A phenylalanine on an exposed strand, its backbone free to pair with another strand, marked the centre of this site on the pre-mRNA-splicing factor CWC24 from Vairimorpha.

Target sequence: MEHKTICTPFNKTGYCKYGDACKYSHIRINTQSLENICPICRLKISSAVFTNCNHEYCKECITESKDALEKCVFCGEETHGIFYKK

Starting 78-residue minibinder: NPPGSMVMWTVTLRKDGRTYVMEEDMPRPASRLELVKMAVRTMRKYGAEMIELEMEGGDYIRVLSPELAQRYVRREEQ

Folding the sequences together gives this model.
Amino acid sequence: MEHKTICTPFNKTGYCKYGDACKYSHIRINTQSLENICPICRLKISSAVFTNCNHEYCKECITESKDALEKCVFCGEETHGIFYKK
Amino acid sequence: NPPGSMVMWTVTLRKDGRTYVMEEDMPRPASRLELVKMAVRTMRKYGAEMIELEMEGGDYIRVLSPELAQRYVRREEQ
Repeated sequence: MEHKTICTPFNKTGYCKYGDACKYSHIRINTQSLENICPICRLKISSAVFTNCNHEYCKECITESKDALEKCVFCGEETHGIFYKK
Repeated sequence: NPPGSMVMWTVTLRKDGRTYVMEEDMPRPASRLELVKMAVRTMRKYGAEMIELEMEGGDYIRVLSPELAQRYVRREEQ
């Protein structure tokens, strides 16, 4: 097949009930396109900190935010203003 | 170092528009919840608006608001 249609279940969740027998492409495009880009500055992250939901931000951008970042831009989970490193 | 053992932490905190950096011996937390609780206690001890704790060996936390972090603690202890 020259035309590659994305498997929507796999693209959204990483799971497809057909597994290796699936005729559609198993890729997670949206996840890859957002990795390592800070949603605050829209630049590639060089000094990373992480939320409890494991989403990446620039250390500098979270420090410079006058309003504490309360919800993760990526998933909407509350951050409670708490950030970690790996 | 096993959880609970005293280790050296670099404490960075912001208070009254100023930044302070110091070192303090504190126990190594056994979980993220314990780490958050330690950070909040340390913020309260110094009256800090923001804190960053970093220990030798890689554990790190930054808390931007003691009030928001306390809400997390209450939620996790329910």

All structures and effects came from comparing computed predictions, not from measurement.

Initially, binder Arg62 and Leu64 paired backbones with target Phe83 and Gly81, while the binder's helices covered target His80, Ile82 and Tyr84. Each round mutated the parent sequence, the best binder so far, and only improvements were carried forward.

Round 1 changed alanine 69, which rested on target Ile82 from the second helix, to leucine. The predicted consequence for complex formation was a large loss. No reliable binding arrangement emerged, perhaps because leucine needed more room than this spot offered.

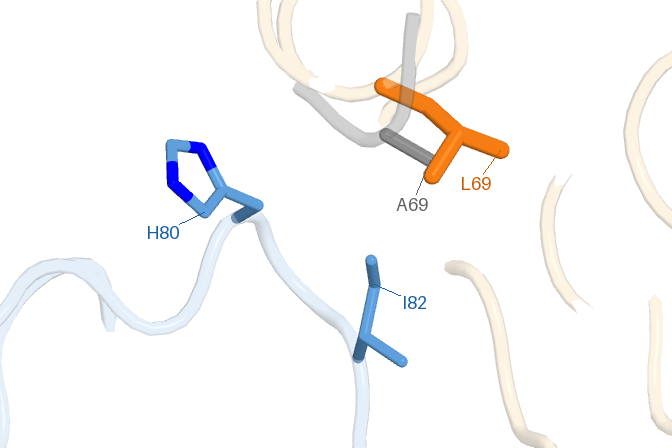
Alanine 69 to leucine near target His80 and Ile82, with the old side chain gray, the new one orange and target residues blue. Dashes in these pictures mark polar contacts in a single prediction; some don't hold up in repeat predictions, and the text doesn't count them.

Round 2 changed glutamate 52 to isoleucine, valine 63 to alanine and arginine 71 to valine. The glutamate had formed a salt bridge with target Lys59, and the others had grazed target Gly81 and His80, respectively. I'd call this set a heavy loser for predicted binding. Ile52 met target Thr63 and Val71 met target His80, which may have been poor compensation for the salt bridge.

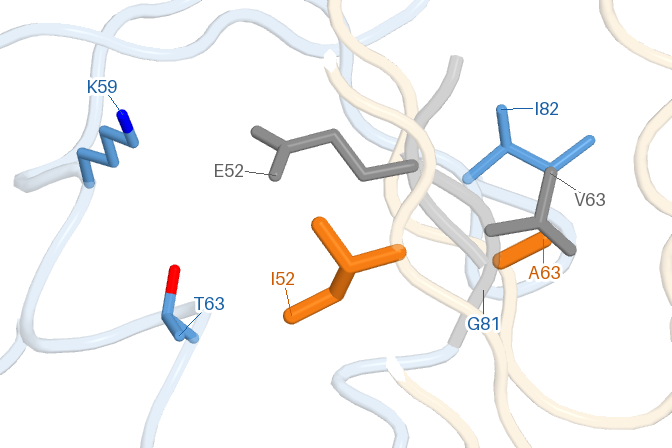
Glutamate 52 to isoleucine and valine 63 to alanine, with target Lys59, Thr63, Gly81 and Ile82.

Round 3 changed arginine 32 to glutamate, glutamate 52 to leucine and tyrosine 72 to phenylalanine. On the target, the arginine had contacted Asn52 and Tyr84, the glutamate Lys59, and the tyrosine His80 and Ile82. Swapped into the parent sequence, these mutations severely impaired modelled binding. The complex was too uncertain to apportion blame.

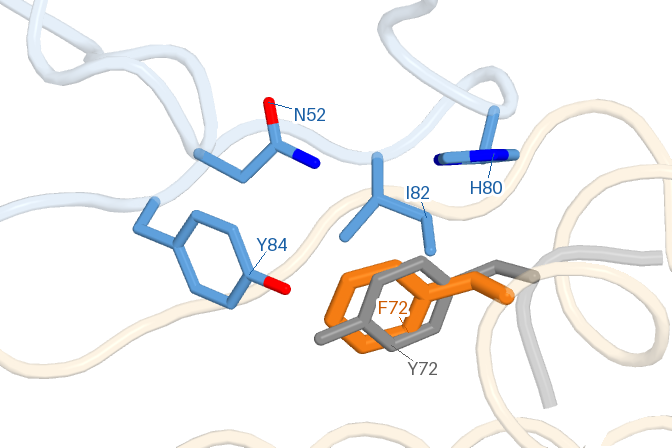
Tyrosine 72 to phenylalanine, with target Asn52, His80, Ile82 and Tyr84.

Round 4 changed leucine 35 to phenylalanine, isoleucine 61 to phenylalanine and arginine 75 to glutamine. The isoleucine had lain against target Ile82 and Tyr84, while the leucine brushed target Tyr84 and the arginine target His80. The computed result was a large loss. Gln75 hydrogen-bonded to that histidine, but Phe35 made no lasting contact and Phe61 only skimmed the target strand, suggesting that the rings fitted poorly.

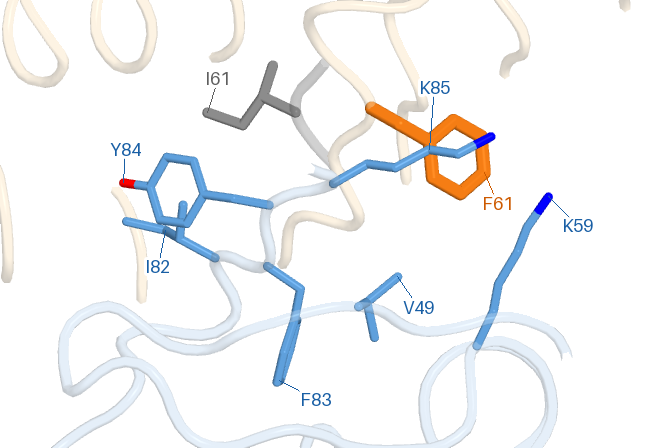
Isoleucine 61 to phenylalanine, with target Ile82, Phe83 and Tyr84.

Round 5 changed leucine 35, a first-helix residue grazing target Tyr84, to asparagine. I'd call this a winner for predicted binding, and it joined the parent sequence. Asn35 had no stable target partner, but binder Leu64 and Leu68 both reached target Leu69, so the benefit was probably indirect.

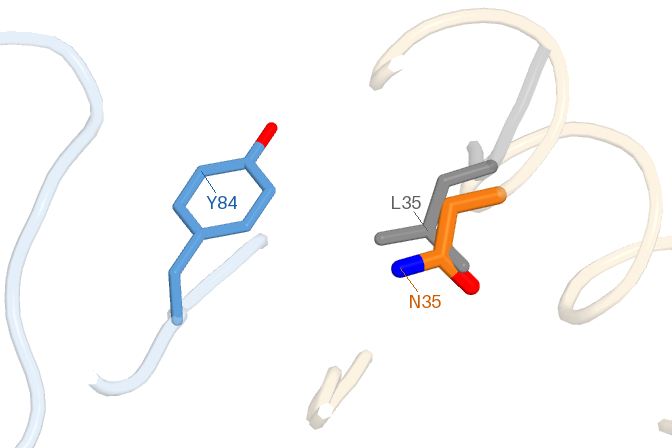
Leucine 35 to asparagine, with target Tyr84.

Round 6 changed leucine 64 to glutamate, alanine 69 to valine and arginine 71 to threonine. The loop leucine had nestled among target Ile62, Leu69, Gly81 and Phe83, the alanine had met target His80 and Ile82, and the arginine had brushed that histidine. In the parent sequence, the trio sharply weakened expected binding. Glu64 hydrogen-bonded to target Thr63 and Val69 kept the alanine's partners, but packing against target Leu69 vanished. A carboxylate may have been costly on this hydrophobic patch.

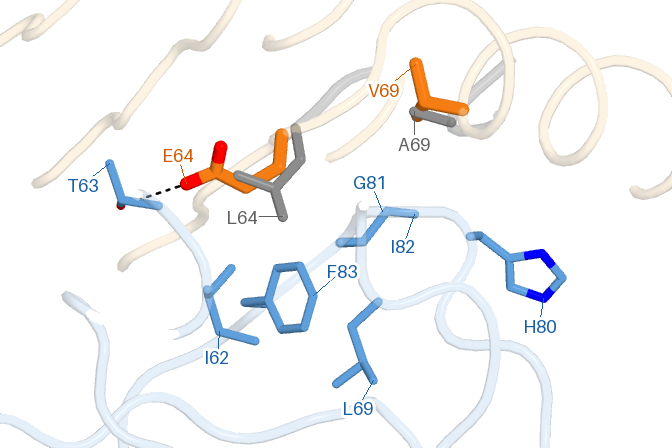
Leucine 64 to glutamate and alanine 69 to valine, with target Ile62, Thr63, Leu69 and Ile82.

Round 7 changed only leucine 64, on that same patch, to arginine. The predicted consequence for the complex was a large loss. Arg64 kept much of the packing and added hydrogen bonds to the backbone of target Ile62 and Ser65, so the contacts did not explain the decline.

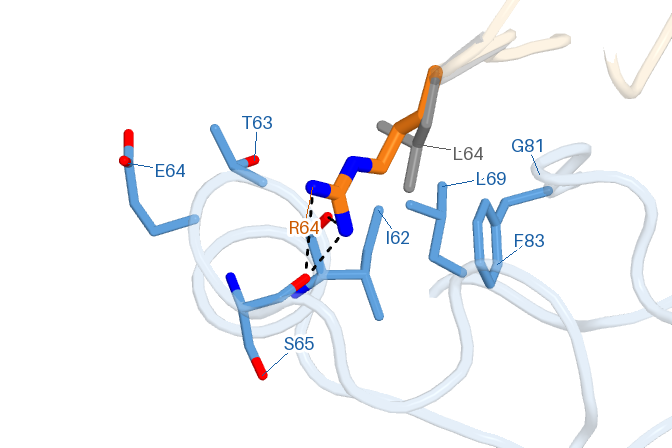
Leucine 64 to arginine, with target Ile62, Ser65, Leu69 and Phe83.

Round 8 changed valine 63, a fourth-strand residue just reaching target Gly81, to glutamine. I'd call it a loser for predicted binding, by a wide margin. The binder could not be placed with confidence. Valine favors strands and may have supported the pairing edge.

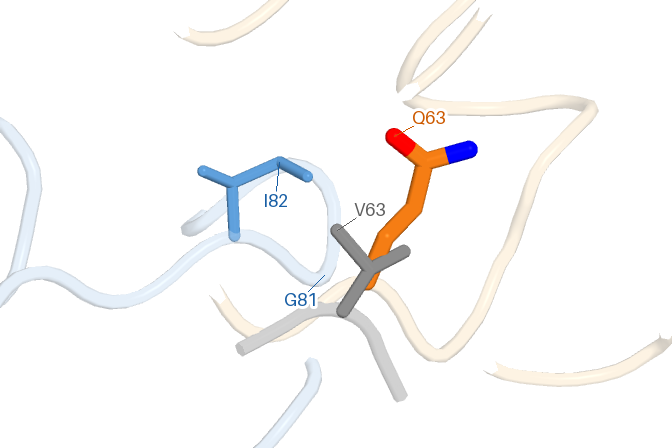
Valine 63 to glutamine, with target Gly81 and Ile82.

Round 9 changed proline 66, which had no persistent target contact, to alanine. Placed in the parent sequence, it greatly impaired modelled binding. Ala66 also stayed clear, but binder Leu64 stopped packing against target Gly81. Proline's rigidity early in the second helix may have positioned the preceding loop.

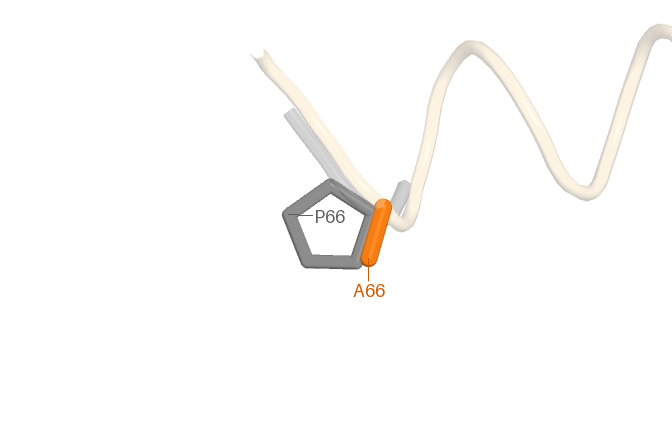
Proline 66 to alanine, with no target residue near enough to draw.

Round 10 changed valine 36 to isoleucine, isoleucine 61 to methionine and arginine 62 to glutamine. On the target, the valine had touched Ile82, the isoleucine Ile82 and Tyr84, and the arginine Lys59, Thr63 and Phe83. For complex formation, the prediction was a large loss. The binder shifted: Met61 took over backbone pairing with target Phe83, and Gln62 bonded to the backbone of target His80 and Gly81. The strand seemed to have slipped into a less favorable register.

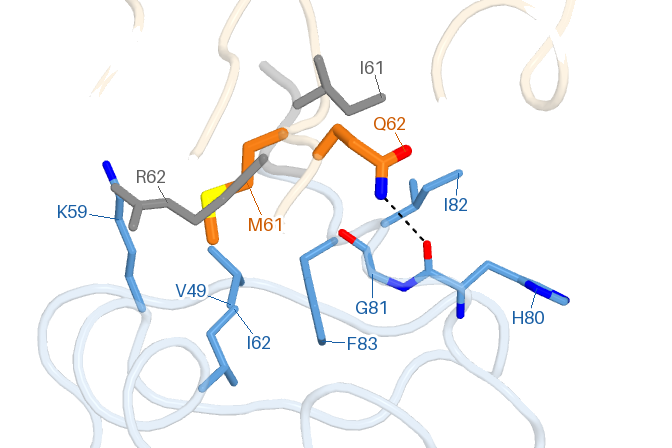
Arginine 62 to glutamine and isoleucine 61 to methionine, with target Lys59, His80, Gly81 and Phe83.

Round 11 changed isoleucine 61 to valine, arginine 62 to leucine and leucine 64 to arginine. The isoleucine had covered target Ile82 and Tyr84, the arginine had sat near positively charged target Lys59, and the leucine had occupied the hydrophobic patch. I'd call the combination a big winner for predicted binding, and it became the parent sequence.

Val61 made only light contact, but Leu62 kept the backbone pairing and lay against target Lys59, Ile62 and Phe83. Arg64 hydrogen-bonded to the backbone of target Ile62 and Ser65. Binder Arg14 also engaged target Thr63 and Glu64, and binder Met50 reached that threonine. Leu62 plausibly relieved charge repulsion and covered the patch, making the previously unfavorable Arg64 useful, although no single mutation could be credited.

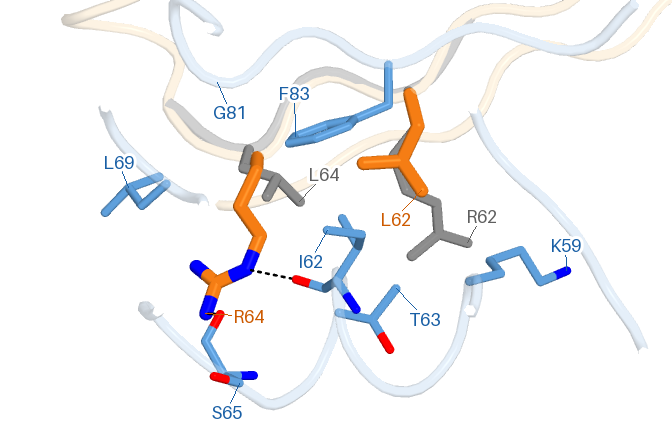
Leucine 64 to arginine and arginine 62 to leucine, with target Lys59, Ile62, Ser65 and Phe83.

Round 12 changed arginine 32 to threonine, glutamate 54 to lysine and tyrosine 60 to leucine. The arginine had touched target Tyr84, the glutamate had formed a salt bridge with target Lys85, and the tyrosine had spanned target Val49, Tyr84 and Lys85. Swapped into the parent sequence, they impaired expected binding. Thr32 kept its contact, but the bridge disappeared and Leu60 held only target Lys85. Charge reversal and reduced coverage may both have contributed.

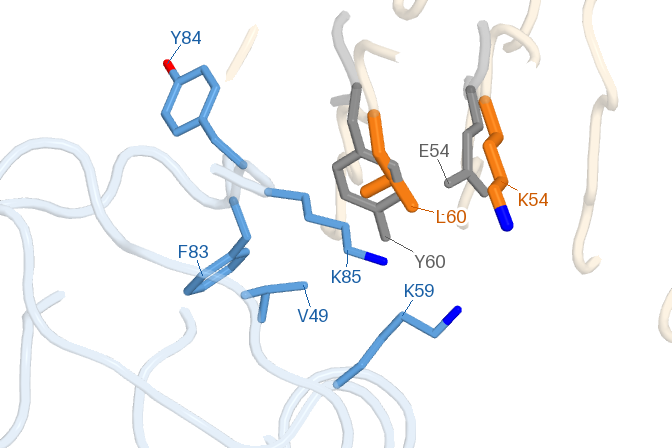
Tyrosine 60 to leucine and glutamate 54 to lysine, with target Val49, Tyr84 and Lys85.

Round 13 changed arginine 32 to alanine, glutamate 52 to aspartate and arginine 64 to leucine. Their target partners had included Tyr84, Lys59, and the backbone of Ile62 and Ser65, respectively. The computed consequence was a large loss. Asp52 preserved the salt bridge, but Ala32 lost contact and Leu64 lacked the side-chain hydrogen bonds and missed target Leu69. This suggested, without proving, that Arg64 helped alongside binder Leu62.

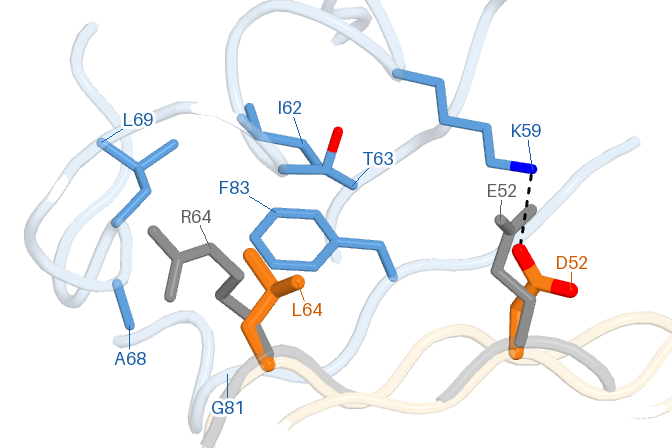
Arginine 64 to leucine and glutamate 52 to aspartate, with target Lys59, Ile62, Leu69 and Phe83.

Round 14 changed arginine 75 to lysine. From the second helix, the arginine had by now formed a salt bridge with target Glu78 and a hydrogen bond with target His80. I'd call the mutation neutral for predicted binding, and the parent sequence stayed. Lys75 scarcely reached either partner, implying that those bonds added little.

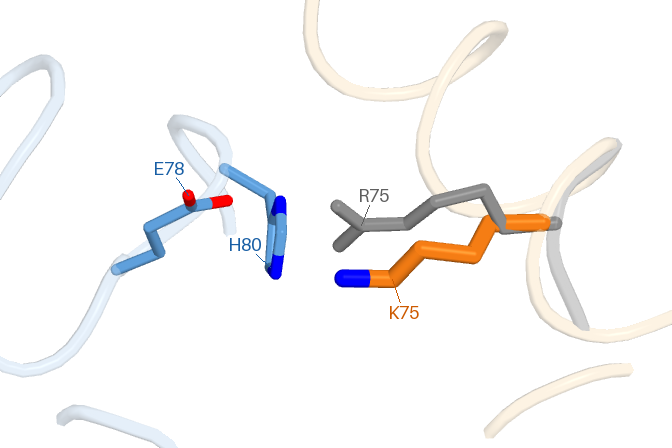
Arginine 75 to lysine, with target Glu78 and His80.

Round 15 changed glutamate 52 to serine, leucine 68 to lysine and tyrosine 72 to tryptophan. On the target, the glutamate had paired with Lys59, the leucine had touched Leu69 and His80, and the tyrosine His80 and Ile82. Introduced into the parent sequence, they weakened modelled binding. Trp72 kept both partners, Lys68 traded target Leu69 for a salt bridge with target Glu70, and Ser52 lost contact. The new bridge apparently did not repay those losses.

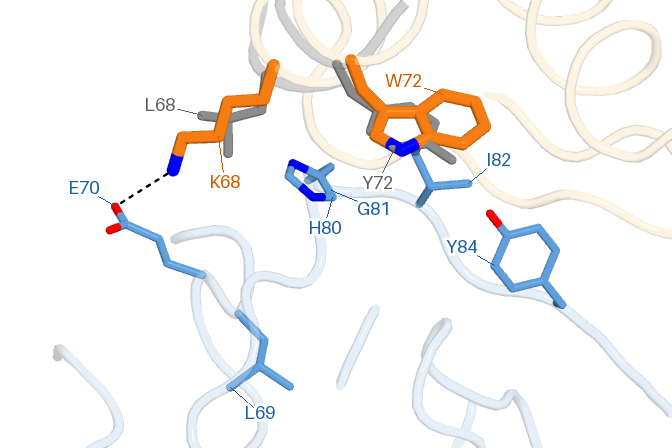
Leucine 68 to lysine and tyrosine 72 to tryptophan, with target Leu69, Glu70, His80 and Ile82.

Round 16 changed arginine 75, the partner of target Glu78 and His80, to asparagine. The predicted effect on complex formation was essentially no difference, and arginine remained. Asn75 made no lasting contact, again suggesting that these peripheral bonds were dispensable.

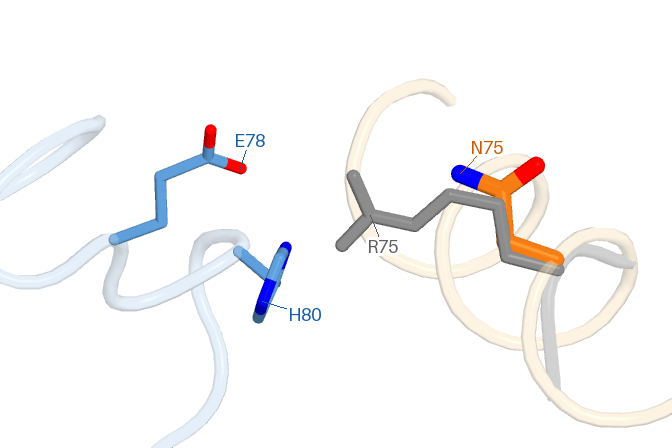
Arginine 75 to asparagine, with target Glu78 and His80.

The best design came from round 11 and was predicted to bind far better than the start, with a confidently modelled interface. It carried leucine 35 to asparagine, isoleucine 61 to valine, arginine 62 to leucine and leucine 64 to arginine.

Final sequence: NPPGSMVMWTVTLRKDGRTYVMEEDMPRPASRLENVKMAVRTMRKYGAEMIELEMEGGDYVLVRSPELAQRYVRREEQ

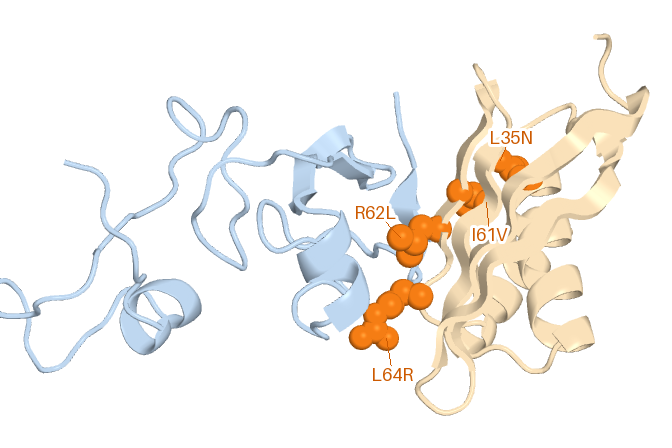
The final complex, with the target pale blue, the binder pale orange and side chains differing from the start as orange spheres.

Overall, the predictions favored a binder whose positions 62 and 64 paired backbones with target Phe83 and Gly81. They preferred leucine at 62, beside target Lys59, together with valine at 61 and an arginine at 64 that reached the target backbone. Around this core, the best design kept acidic residues at 52 and 54 facing target Lys59 and Lys85, aromatic rings at 60 and 72 over target Tyr84 and His80, and leucine at 68 against target Leu69, though these were tested only in groups.

Single mutations supported asparagine at binder position 35, a small alanine at 69, and Val63 and Pro66 as likely structural supports, while position 75 tolerated other polar residues. The predictions argued against bulk at 61 or 69, a shifted strand register, and a charged residue at 64 without the accompanying strand mutations.